# Redesigning a minibinder for a Marinobacterium cupin

The target was a Cupin 2 domain-containing protein from Marinobacterium: MTQVNNLLTNLPDASTAEVFEALAGAKGVEIERIVSHGQSSPEIGWCEQDRNEWVMVLRGAARIDFDATEDAGLGKSAELREGDSLNIPAGCRHRVGWTTPDFPTVWLAVHYPADQDPFGEAS

The starting binder had 69 residues: KFRTYVFTKEEMKEFLEKYEDVFIKSGLKELYEKIKEDVKKYGGSFQLVFRFDKDFKKIEVKEFKPRPQ

Backbone model:
Amino acid sequence: MTQVNNLLTNLPDASTAEVFEALAGAKGVEIERIVSHGQSSPEIGWCEQDRNEWVMVLRGAARIDFDATEDAGLGKSAELREGDSLNIPAGCRHRVGWTTPDFPTVWLAVHYPADQDPFGEAS
Amino acid sequence: KFRTYVFTKEEMKEFLEKYEDVFIKSGLKELYEKIKEDVKKYGGSFQLVFRFDKDFKKIEVKEFKPRPQ
């Protein structure tokens, strides 16, 4: 049964650990909400995925760091406030450098397939 | 949920050095030793699917594998 879902109300408690909720998906596509409250990635190592990840901060504040030793065209880090979004290409080395401890950060994340020419085939 | 990390050889060495005690205290000594041996053996990168607790005192690992190239 299809129901209206408000991602900003009745948030789960993320004070001890981030909370991930799958919202929708299809083959190769995953849409999820992430709630953070002050968590960050470890200092060594980077997240890297086979799919693209488009992410938006719906509420809160965060920083995403990128591996400065790679010329990915994304710069060294991106600070995200409410309403900010960015696309993290498949294979891009990134990590959560910071999420505010002052209140919950709510992310909307869309994972979708990598392709050989992301600008040409996606149109 | 677990996040997927990919390490270069040098990053994997640094990670193991920094978090050796955490692996051992988390009951993952055998995995720790396997990763050390694989880092010597393989020339590519290394995938580790894991999460820390908030204080970085405990680690849970879902998957480890060397990646070609």
């Amino acid at each position: 049964m299809t129901q209206v879902n408000n991602l900003l109300t009745n948030l789960p408690d993320a004070s001890t650990a981030e909370v991930f909720e799958a919202l929708a998906g299809a083959k190769g596509v995953e849409i999820e909400r992430i709630v953070s409250h002050g968590q960050s990635s470890p200092e060594i190592g980077w997240c890297e995925q086979d799919r693209n990840e488009w992410v938006m901060v719906l509420r809160g504040a965060a920083r995403i760091d990128f591996d400065a030793t790679e010329d990915a065209g994304l710069g060294k880090s991106a600070e995200l406030r409410e309403g900010d979004s960015l696309n993290i290409p498949a294979g891009c080395r990134h990590r959560v450098g910071w999420t505010t401890p002052d209140f919950p950060t709510v992310w909307l994340a869309v994972h979708y397939p990598a392709d050989q020419d992301p600008f040409g085939e996606a149109s | 949920k677990f996040r997927t990390y990919v390490f270069t050889k040098e990053e994997m060495k640094e990670f193991l050095e920094k978090y050796e005690d955490v692996f051992i205290k988390s009951g993952l000594k055998e995995l720790y030793e396997k990763i050390k041996e694989d880092v010597k053996k393989y020339g590519g990168s290394f995938q580790l699917v894991f999460r820390f607790d908030k204080d970085f005192k405990k680690i849970e690992v879902k998957e480890f594998k060397p990646r070609p190239q």

Nothing was assayed; all structures and effects on binding were computed predictions.

The site centred on a target loop running through Pro42, Ile44 and Trp46. The binder's first strand paired with this loop's backbone, while its first helix rested on target Ile44. Charged target residues, including Glu18 and Arg93, offered salt bridges. Each candidate was compared with the working design, the best binder found up to that point.

## Met6, Asp11 and Tyr54

The first candidate put methionine in place of Val6, aspartate in place of Glu11 and tyrosine in place of Lys54. Val6 had paired with target Trp46, Glu11 had formed a salt bridge with target Arg93, and Lys54 had hydrogen-bonded to target Ser15.

This binder was predicted to bind less tightly. Strand pairing survived, but the Arg93 and Ser15 links disappeared, as did binder Arg3's bridge to target Glu18. Aspartate may have been too short to reach Arg93.

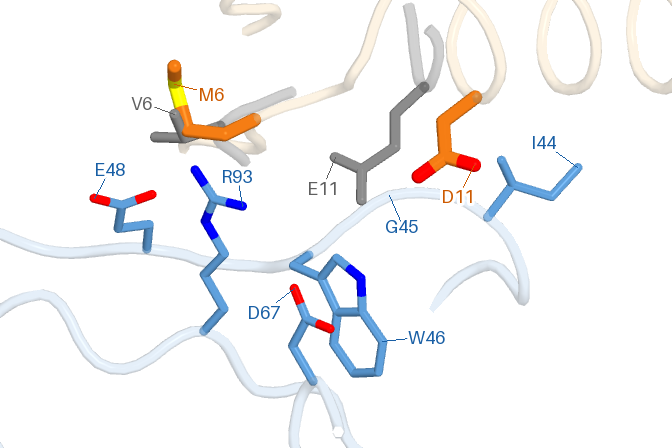
Met6 and Asp11 near target Trp46 and Arg93, with old side chains gray, new ones orange and target residues blue. Throughout, dashed lines are the polar contacts of just the one model drawn; the text counts only contacts that most of the models share.

## Lys11 and Tyr52

Lysine went in place of Glu11, the partner of target Arg93, and tyrosine in place of Phe52, which touched target Pro42.

Predicted affinity came out far behind the working design's. No reliable binding arrangement emerged, although repulsion between lysine and Arg93 was a plausible contributor.

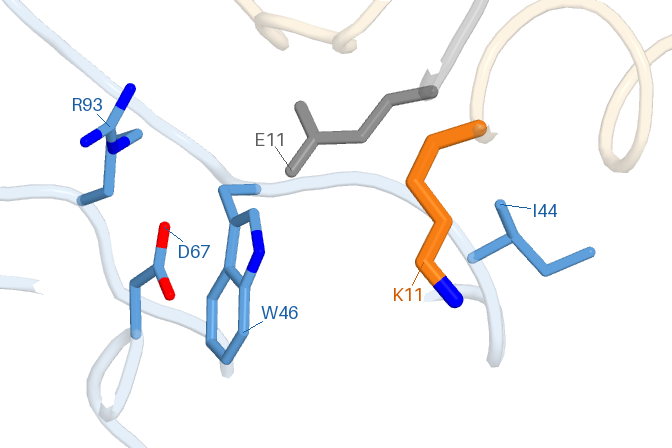
Lysine in place of Glu11, near target Trp46 and Arg93.

## Gly2 and Tyr56

This candidate had glycine in place of Phe2, which lacked lasting target contact, and tyrosine in place of Phe56, which lay against target Ser41 and Pro42.

The pair made predicted binding superior and entered the working design. Tyr56 hydrogen-bonded to the target backbone at Ser40 and Ser41, while Gly2 grazed target Phe20. Elsewhere, contacts with target Val96 and Glu18 were gained, and hydrogen bonds to Trp46 and Arg93 lost. The added hydroxyl probably helped, but neither replacement was tried alone.

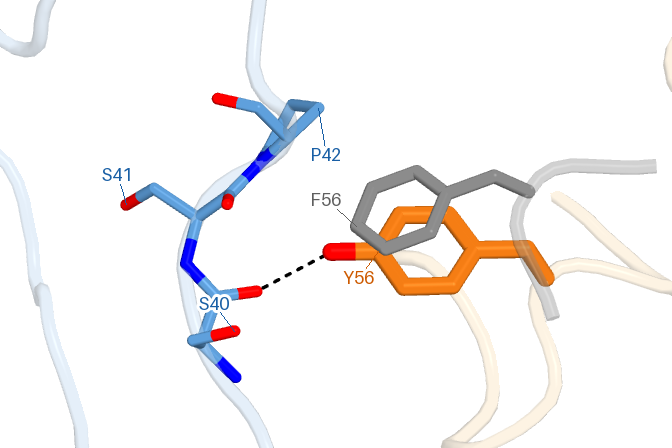
Tyrosine in place of Phe56, beside target Ser40, Ser41 and Pro42.

## Tyr3 and Gln6

Next came tyrosine in place of Arg3 and glutamine in place of the strand-pairing Val6. Arg3 had bridged to target Glu18 while lying across target Phe20, Cys47 and Val96.

Binding was predicted to be much weaker. Gln6 preserved the pairing, and Tyr3 kept the packing but offered Glu18 a neutral hydrogen bond, suggesting that the positive charge mattered.

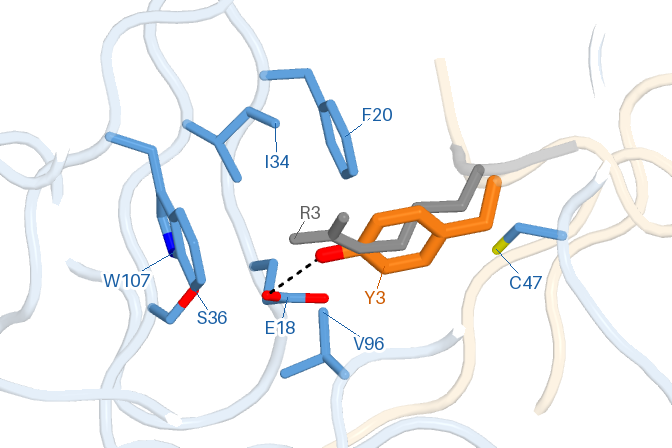
Tyrosine in place of Arg3, among target Glu18, Phe20 and Val96.

## Thr5, Trp7 and Leu52

Threonine stood in place of Tyr5, tryptophan in place of Phe7 and leucine in place of Phe52. The original rings had covered much of the target loop from Ser41 to Cys47.

Computed affinity fell far behind, and the binder could not be placed with confidence. Removing two rings from target Pro42 may have left a gap, or tryptophan may have crowded the loop.

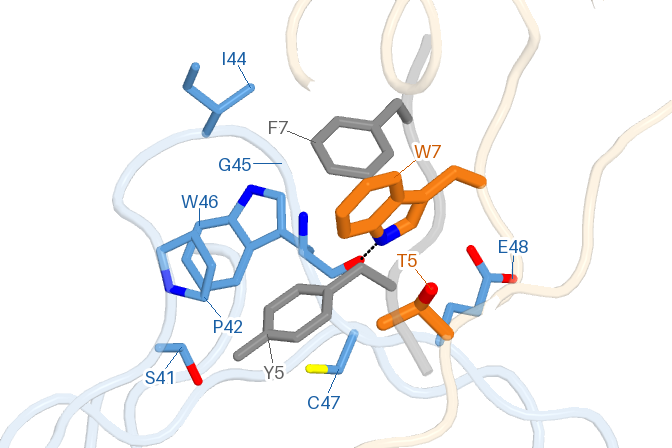
Thr5 and Trp7, near target Pro42, Gly45 and Trp46.

## Phe2, Met15 and Gly19

Phenylalanine returned in place of Gly2, near target Phe20, with methionine in place of Phe15 and glycine in place of Tyr19. Both helix rings had touched target Pro42.

Modelled binding was greatly inferior, with no dependable structure for the complex. Lost ring packing or a helix loosened by glycine could have been responsible.

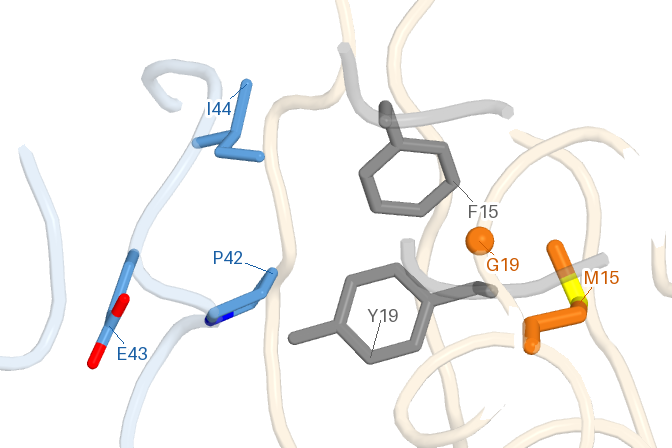
Met15 and Gly19, superimposed on the working design's pose near target Pro42 and Ile44.

## Tyr11 and Tyr15

Tyrosine was put in place of both Glu11 and Phe15. Each had touched target Ile44, and Glu11 had also bridged to target Arg93.

The candidate was expected to bind far less tightly, and its position was uncertain. Tyrosine could not supply Glu11's charge, and a hydroxyl at position 15 may have suited its nonpolar surroundings poorly.

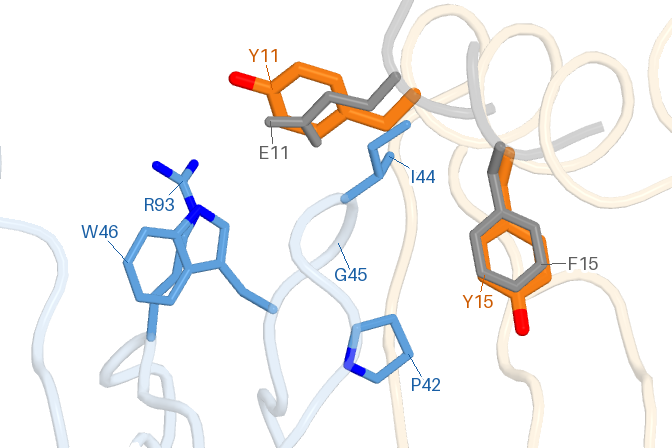
Tyr11 and Tyr15, near target Pro42, Ile44 and Arg93.

## Phe5 and Lys14

Phenylalanine went in place of Tyr5, which hydrogen-bonded to target Ser41, and lysine in place of Glu14, which touched target Ile44.

Predicted affinity came out behind. Both positions kept their packing, but the Ser41 bond vanished. That pointed to the hydroxyl, although the charge reversal could also have contributed.

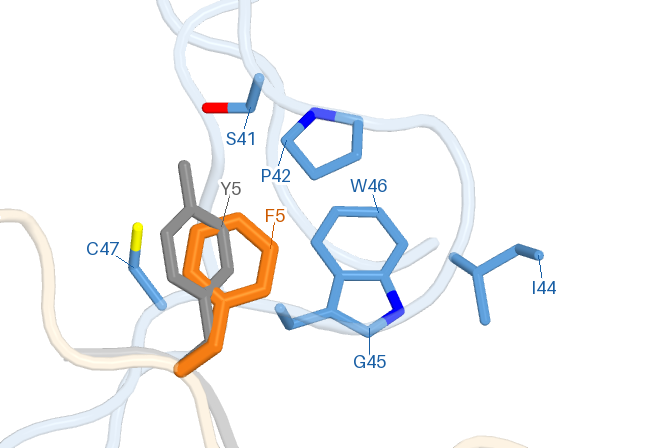
Phenylalanine in place of Tyr5, beside target Ser41 and Pro42.

## Lys3 and Asp14

This candidate carried lysine in place of Arg3, the partner of target Glu18, and aspartate in place of Glu14, a neighbour of target Ile44.

The replacements made predicted binding inferior. Asp14 still touched Ile44, but Lys3 lost target Glu18 and Val96, and binder Lys54 released target Ser15. Arginine's reach and broad, flat tip apparently offered more than charge alone.

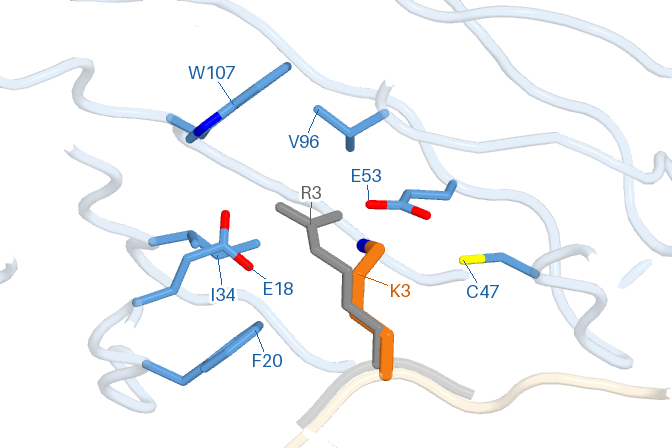
Lysine in place of Arg3, near target Glu18, Phe20 and Val96.

## Val5 and Tyr6

Valine stood in place of Tyr5, which lay across target Pro42 and Cys47, and tyrosine in place of Val6, which touched target Glu48.

The binder was predicted to hold much less tightly, with no trustworthy placement. Adjacent strand side chains point in opposite directions, so a ring at position 6 probably could not substitute for one at position 5.

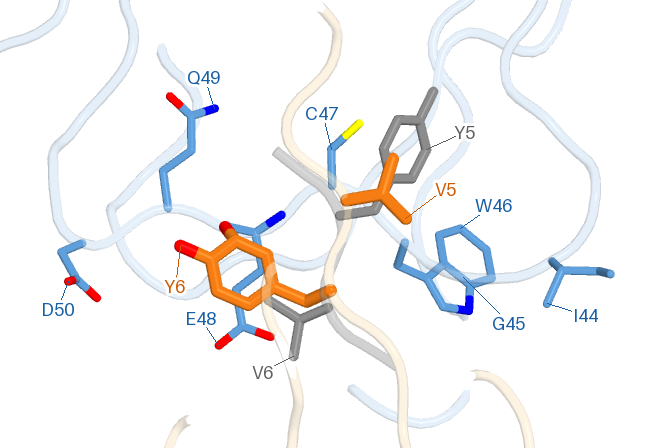
Val5 and Tyr6, near target Trp46, Cys47 and Glu48.

## Leu38, Asn51 and Ile65

Leucine went in place of Asp38, asparagine in place of Arg51 and isoleucine in place of Lys65. Only Arg51 had engaged the target steadily, hydrogen-bonding to its backbone at Glu18.

Computed affinity came out ahead, and all three replacements were carried forward. Asn51 kept that bond, and the others still made no lasting contact, so the contacts did not explain the gain.

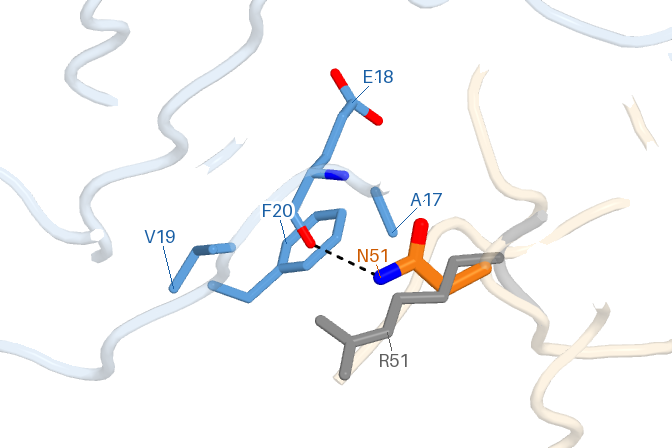
Asparagine in place of Arg51, near target Glu18 and Phe20.

## Leu5 and Thr56

Leucine was tried in place of Tyr5, with threonine in place of Tyr56. Both tyrosines had hydrogen-bonded to target Ser41 and rested on target Pro42.

Predicted binding was markedly inferior. Leu5 retained only some packing, Thr56 made no stable contact, and binder Thr4 lost its backbone pairing with target Glu48. The smaller side chains seemingly could not hold the loop as the tyrosines had.

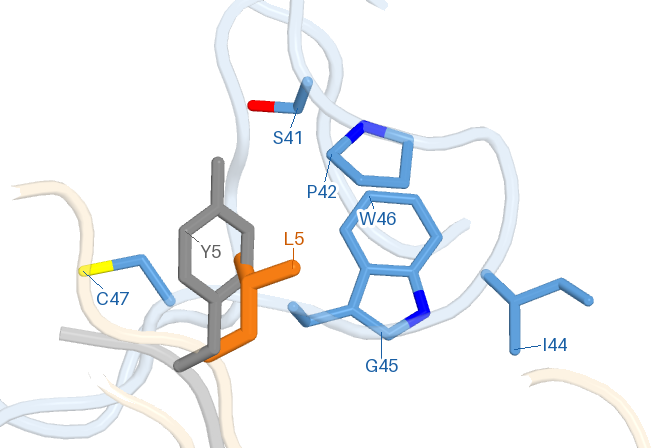
Leucine in place of Tyr5, near target Pro42, Gly45 and Trp46.

## Gly15 and Tyr50

This candidate had glycine in place of Phe15 and tyrosine in place of Phe50. Both rings had touched target Pro42, and Phe15 also covered target Ile44.

It was expected to bind less tightly. Tyr50 maintained its contact, whereas Gly15 only brushed Ile44, making the missing ring the likelier cause.

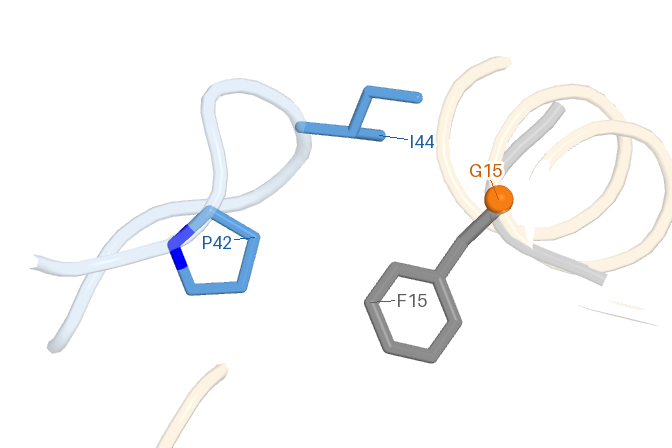
Glycine in place of Phe15, opposite target Pro42 and Ile44.

## Glu3, Leu11 and Glu19

Glutamate went in place of both Arg3 and Tyr19, and leucine in place of Glu11. Arg3 and Glu11 had bridged to target Glu18 and Arg93, while Tyr19 touched target Pro42.

Modelled affinity came out far behind, without a credible binding arrangement. Neither bridge remained chemically possible, and Glu3 may have repelled target Glu18.

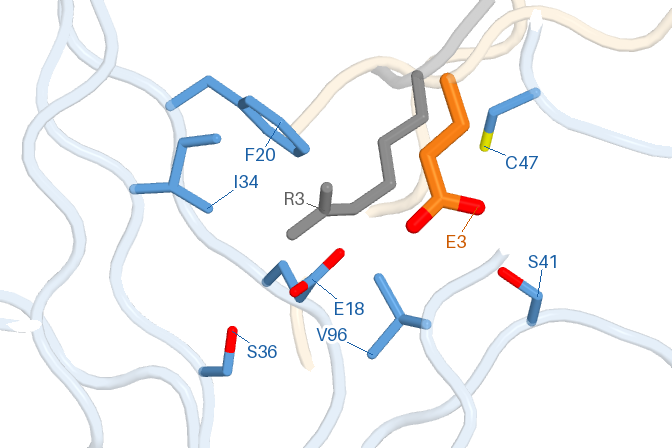
Glutamate in place of Arg3, superimposed on the working design's pose near target Glu18 and Phe20.

## Gly6 and Val15

Glycine stood in place of Val6, which touched target Glu48, and valine in place of Phe15, which spanned target Pro42 and Ile44.

The pair made predicted binding far inferior. Gly6 kept its backbone pairing but lost Glu48, and binder Val15 and Tyr19 both missed Pro42. New contacts elsewhere apparently could not offset the thinner packing.

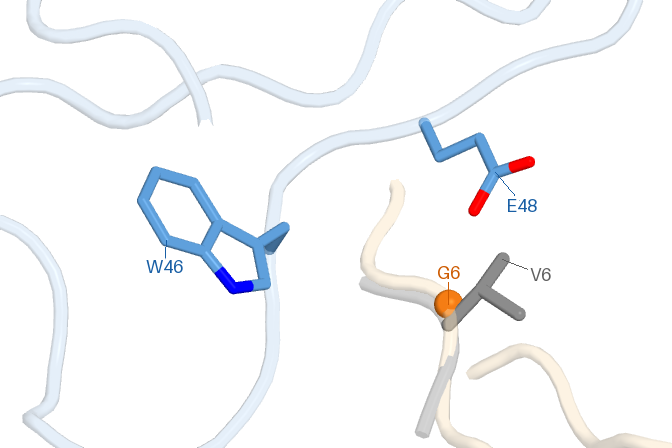
Glycine in place of Val6, beside target Trp46 and Glu48.

## His58 and Leu66

Histidine went in place of Lys58 and leucine in place of Pro66. Neither original residue had touched the target consistently.

This binder was predicted to bind more tightly and became the working design. The contacts gave no explanation: neither new residue engaged the target steadily, and binder Phe7 lost target Ile44. Removing proline may have steadied the binder's third strand.

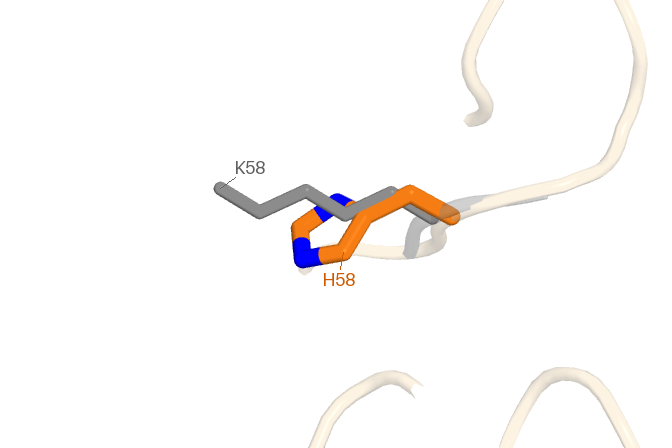
Histidine in place of Lys58, with no target residue near enough to show.

## Glu5, Tyr7 and Arg18

Glutamate was put in place of Tyr5, tyrosine in place of Phe7 and arginine in place of Lys18. The rings had lain against the target loop, and Lys18 had bridged to target Glu43.

Predicted affinity fell far behind, and the complex was poorly defined. Exchanging a well-packed ring for a charge at position 5 was a likely, though unisolated, cause.

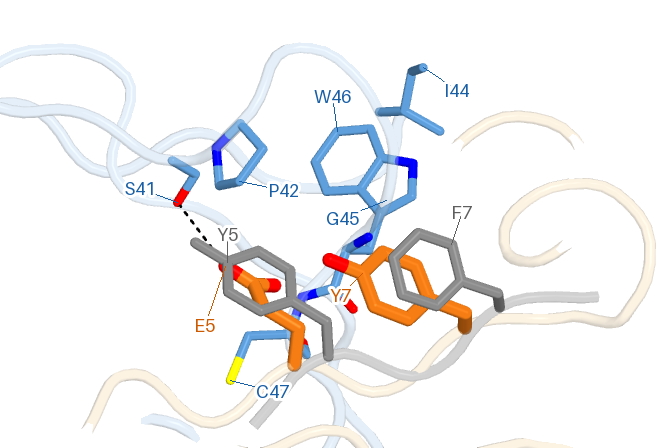
Glu5 and Tyr7, near target Ser41, Pro42 and Gly45.

## The resulting design

The best design overall was: KGRTYVFTKEEMKEFLEKYEDVFIKSGLKELYEKIKELVKKYGGSFQLVFNFDKDYKHIEVKEFILRPQ

It retained Gly2, Leu38, Asn51, Tyr56, His58, Ile65 and Leu66, and its predicted binding was far better than the starting binder's.

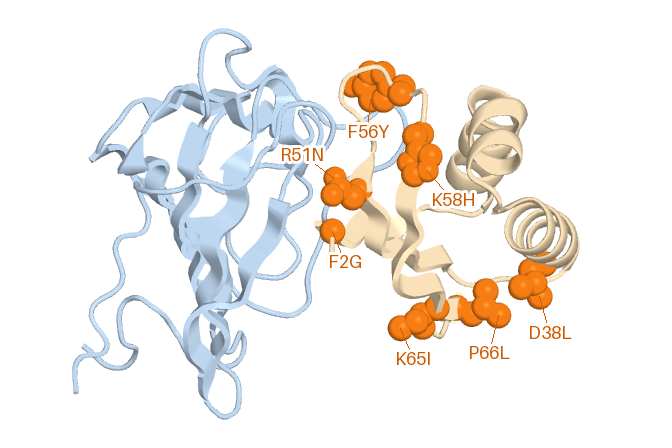
The final complex, with the target pale blue, the binder pale orange and the changed side chains as orange spheres.

The predictions favored a binder strand paired, through positions 4 and 6, with target Glu48 and Trp46. They also favored aromatic rings around target Pro42, supplied by binder positions 5, 15, 19, 50, 52 and 56. Tyrosine suited positions 5 and 56, where it could hydrogen-bond to the target's serines, while phenylalanine suited position 15, against target Ile44. Binder Arg3 and Glu11 provided long, oppositely charged partners for target Glu18 and Arg93.

Because replacements came in groups, these individual preferences remained inferences. Taken together, the predictions argued against shrinking the rings, putting glycine at packed positions, and shortening, neutralizing or reversing the charged side chains at positions 3 and 11.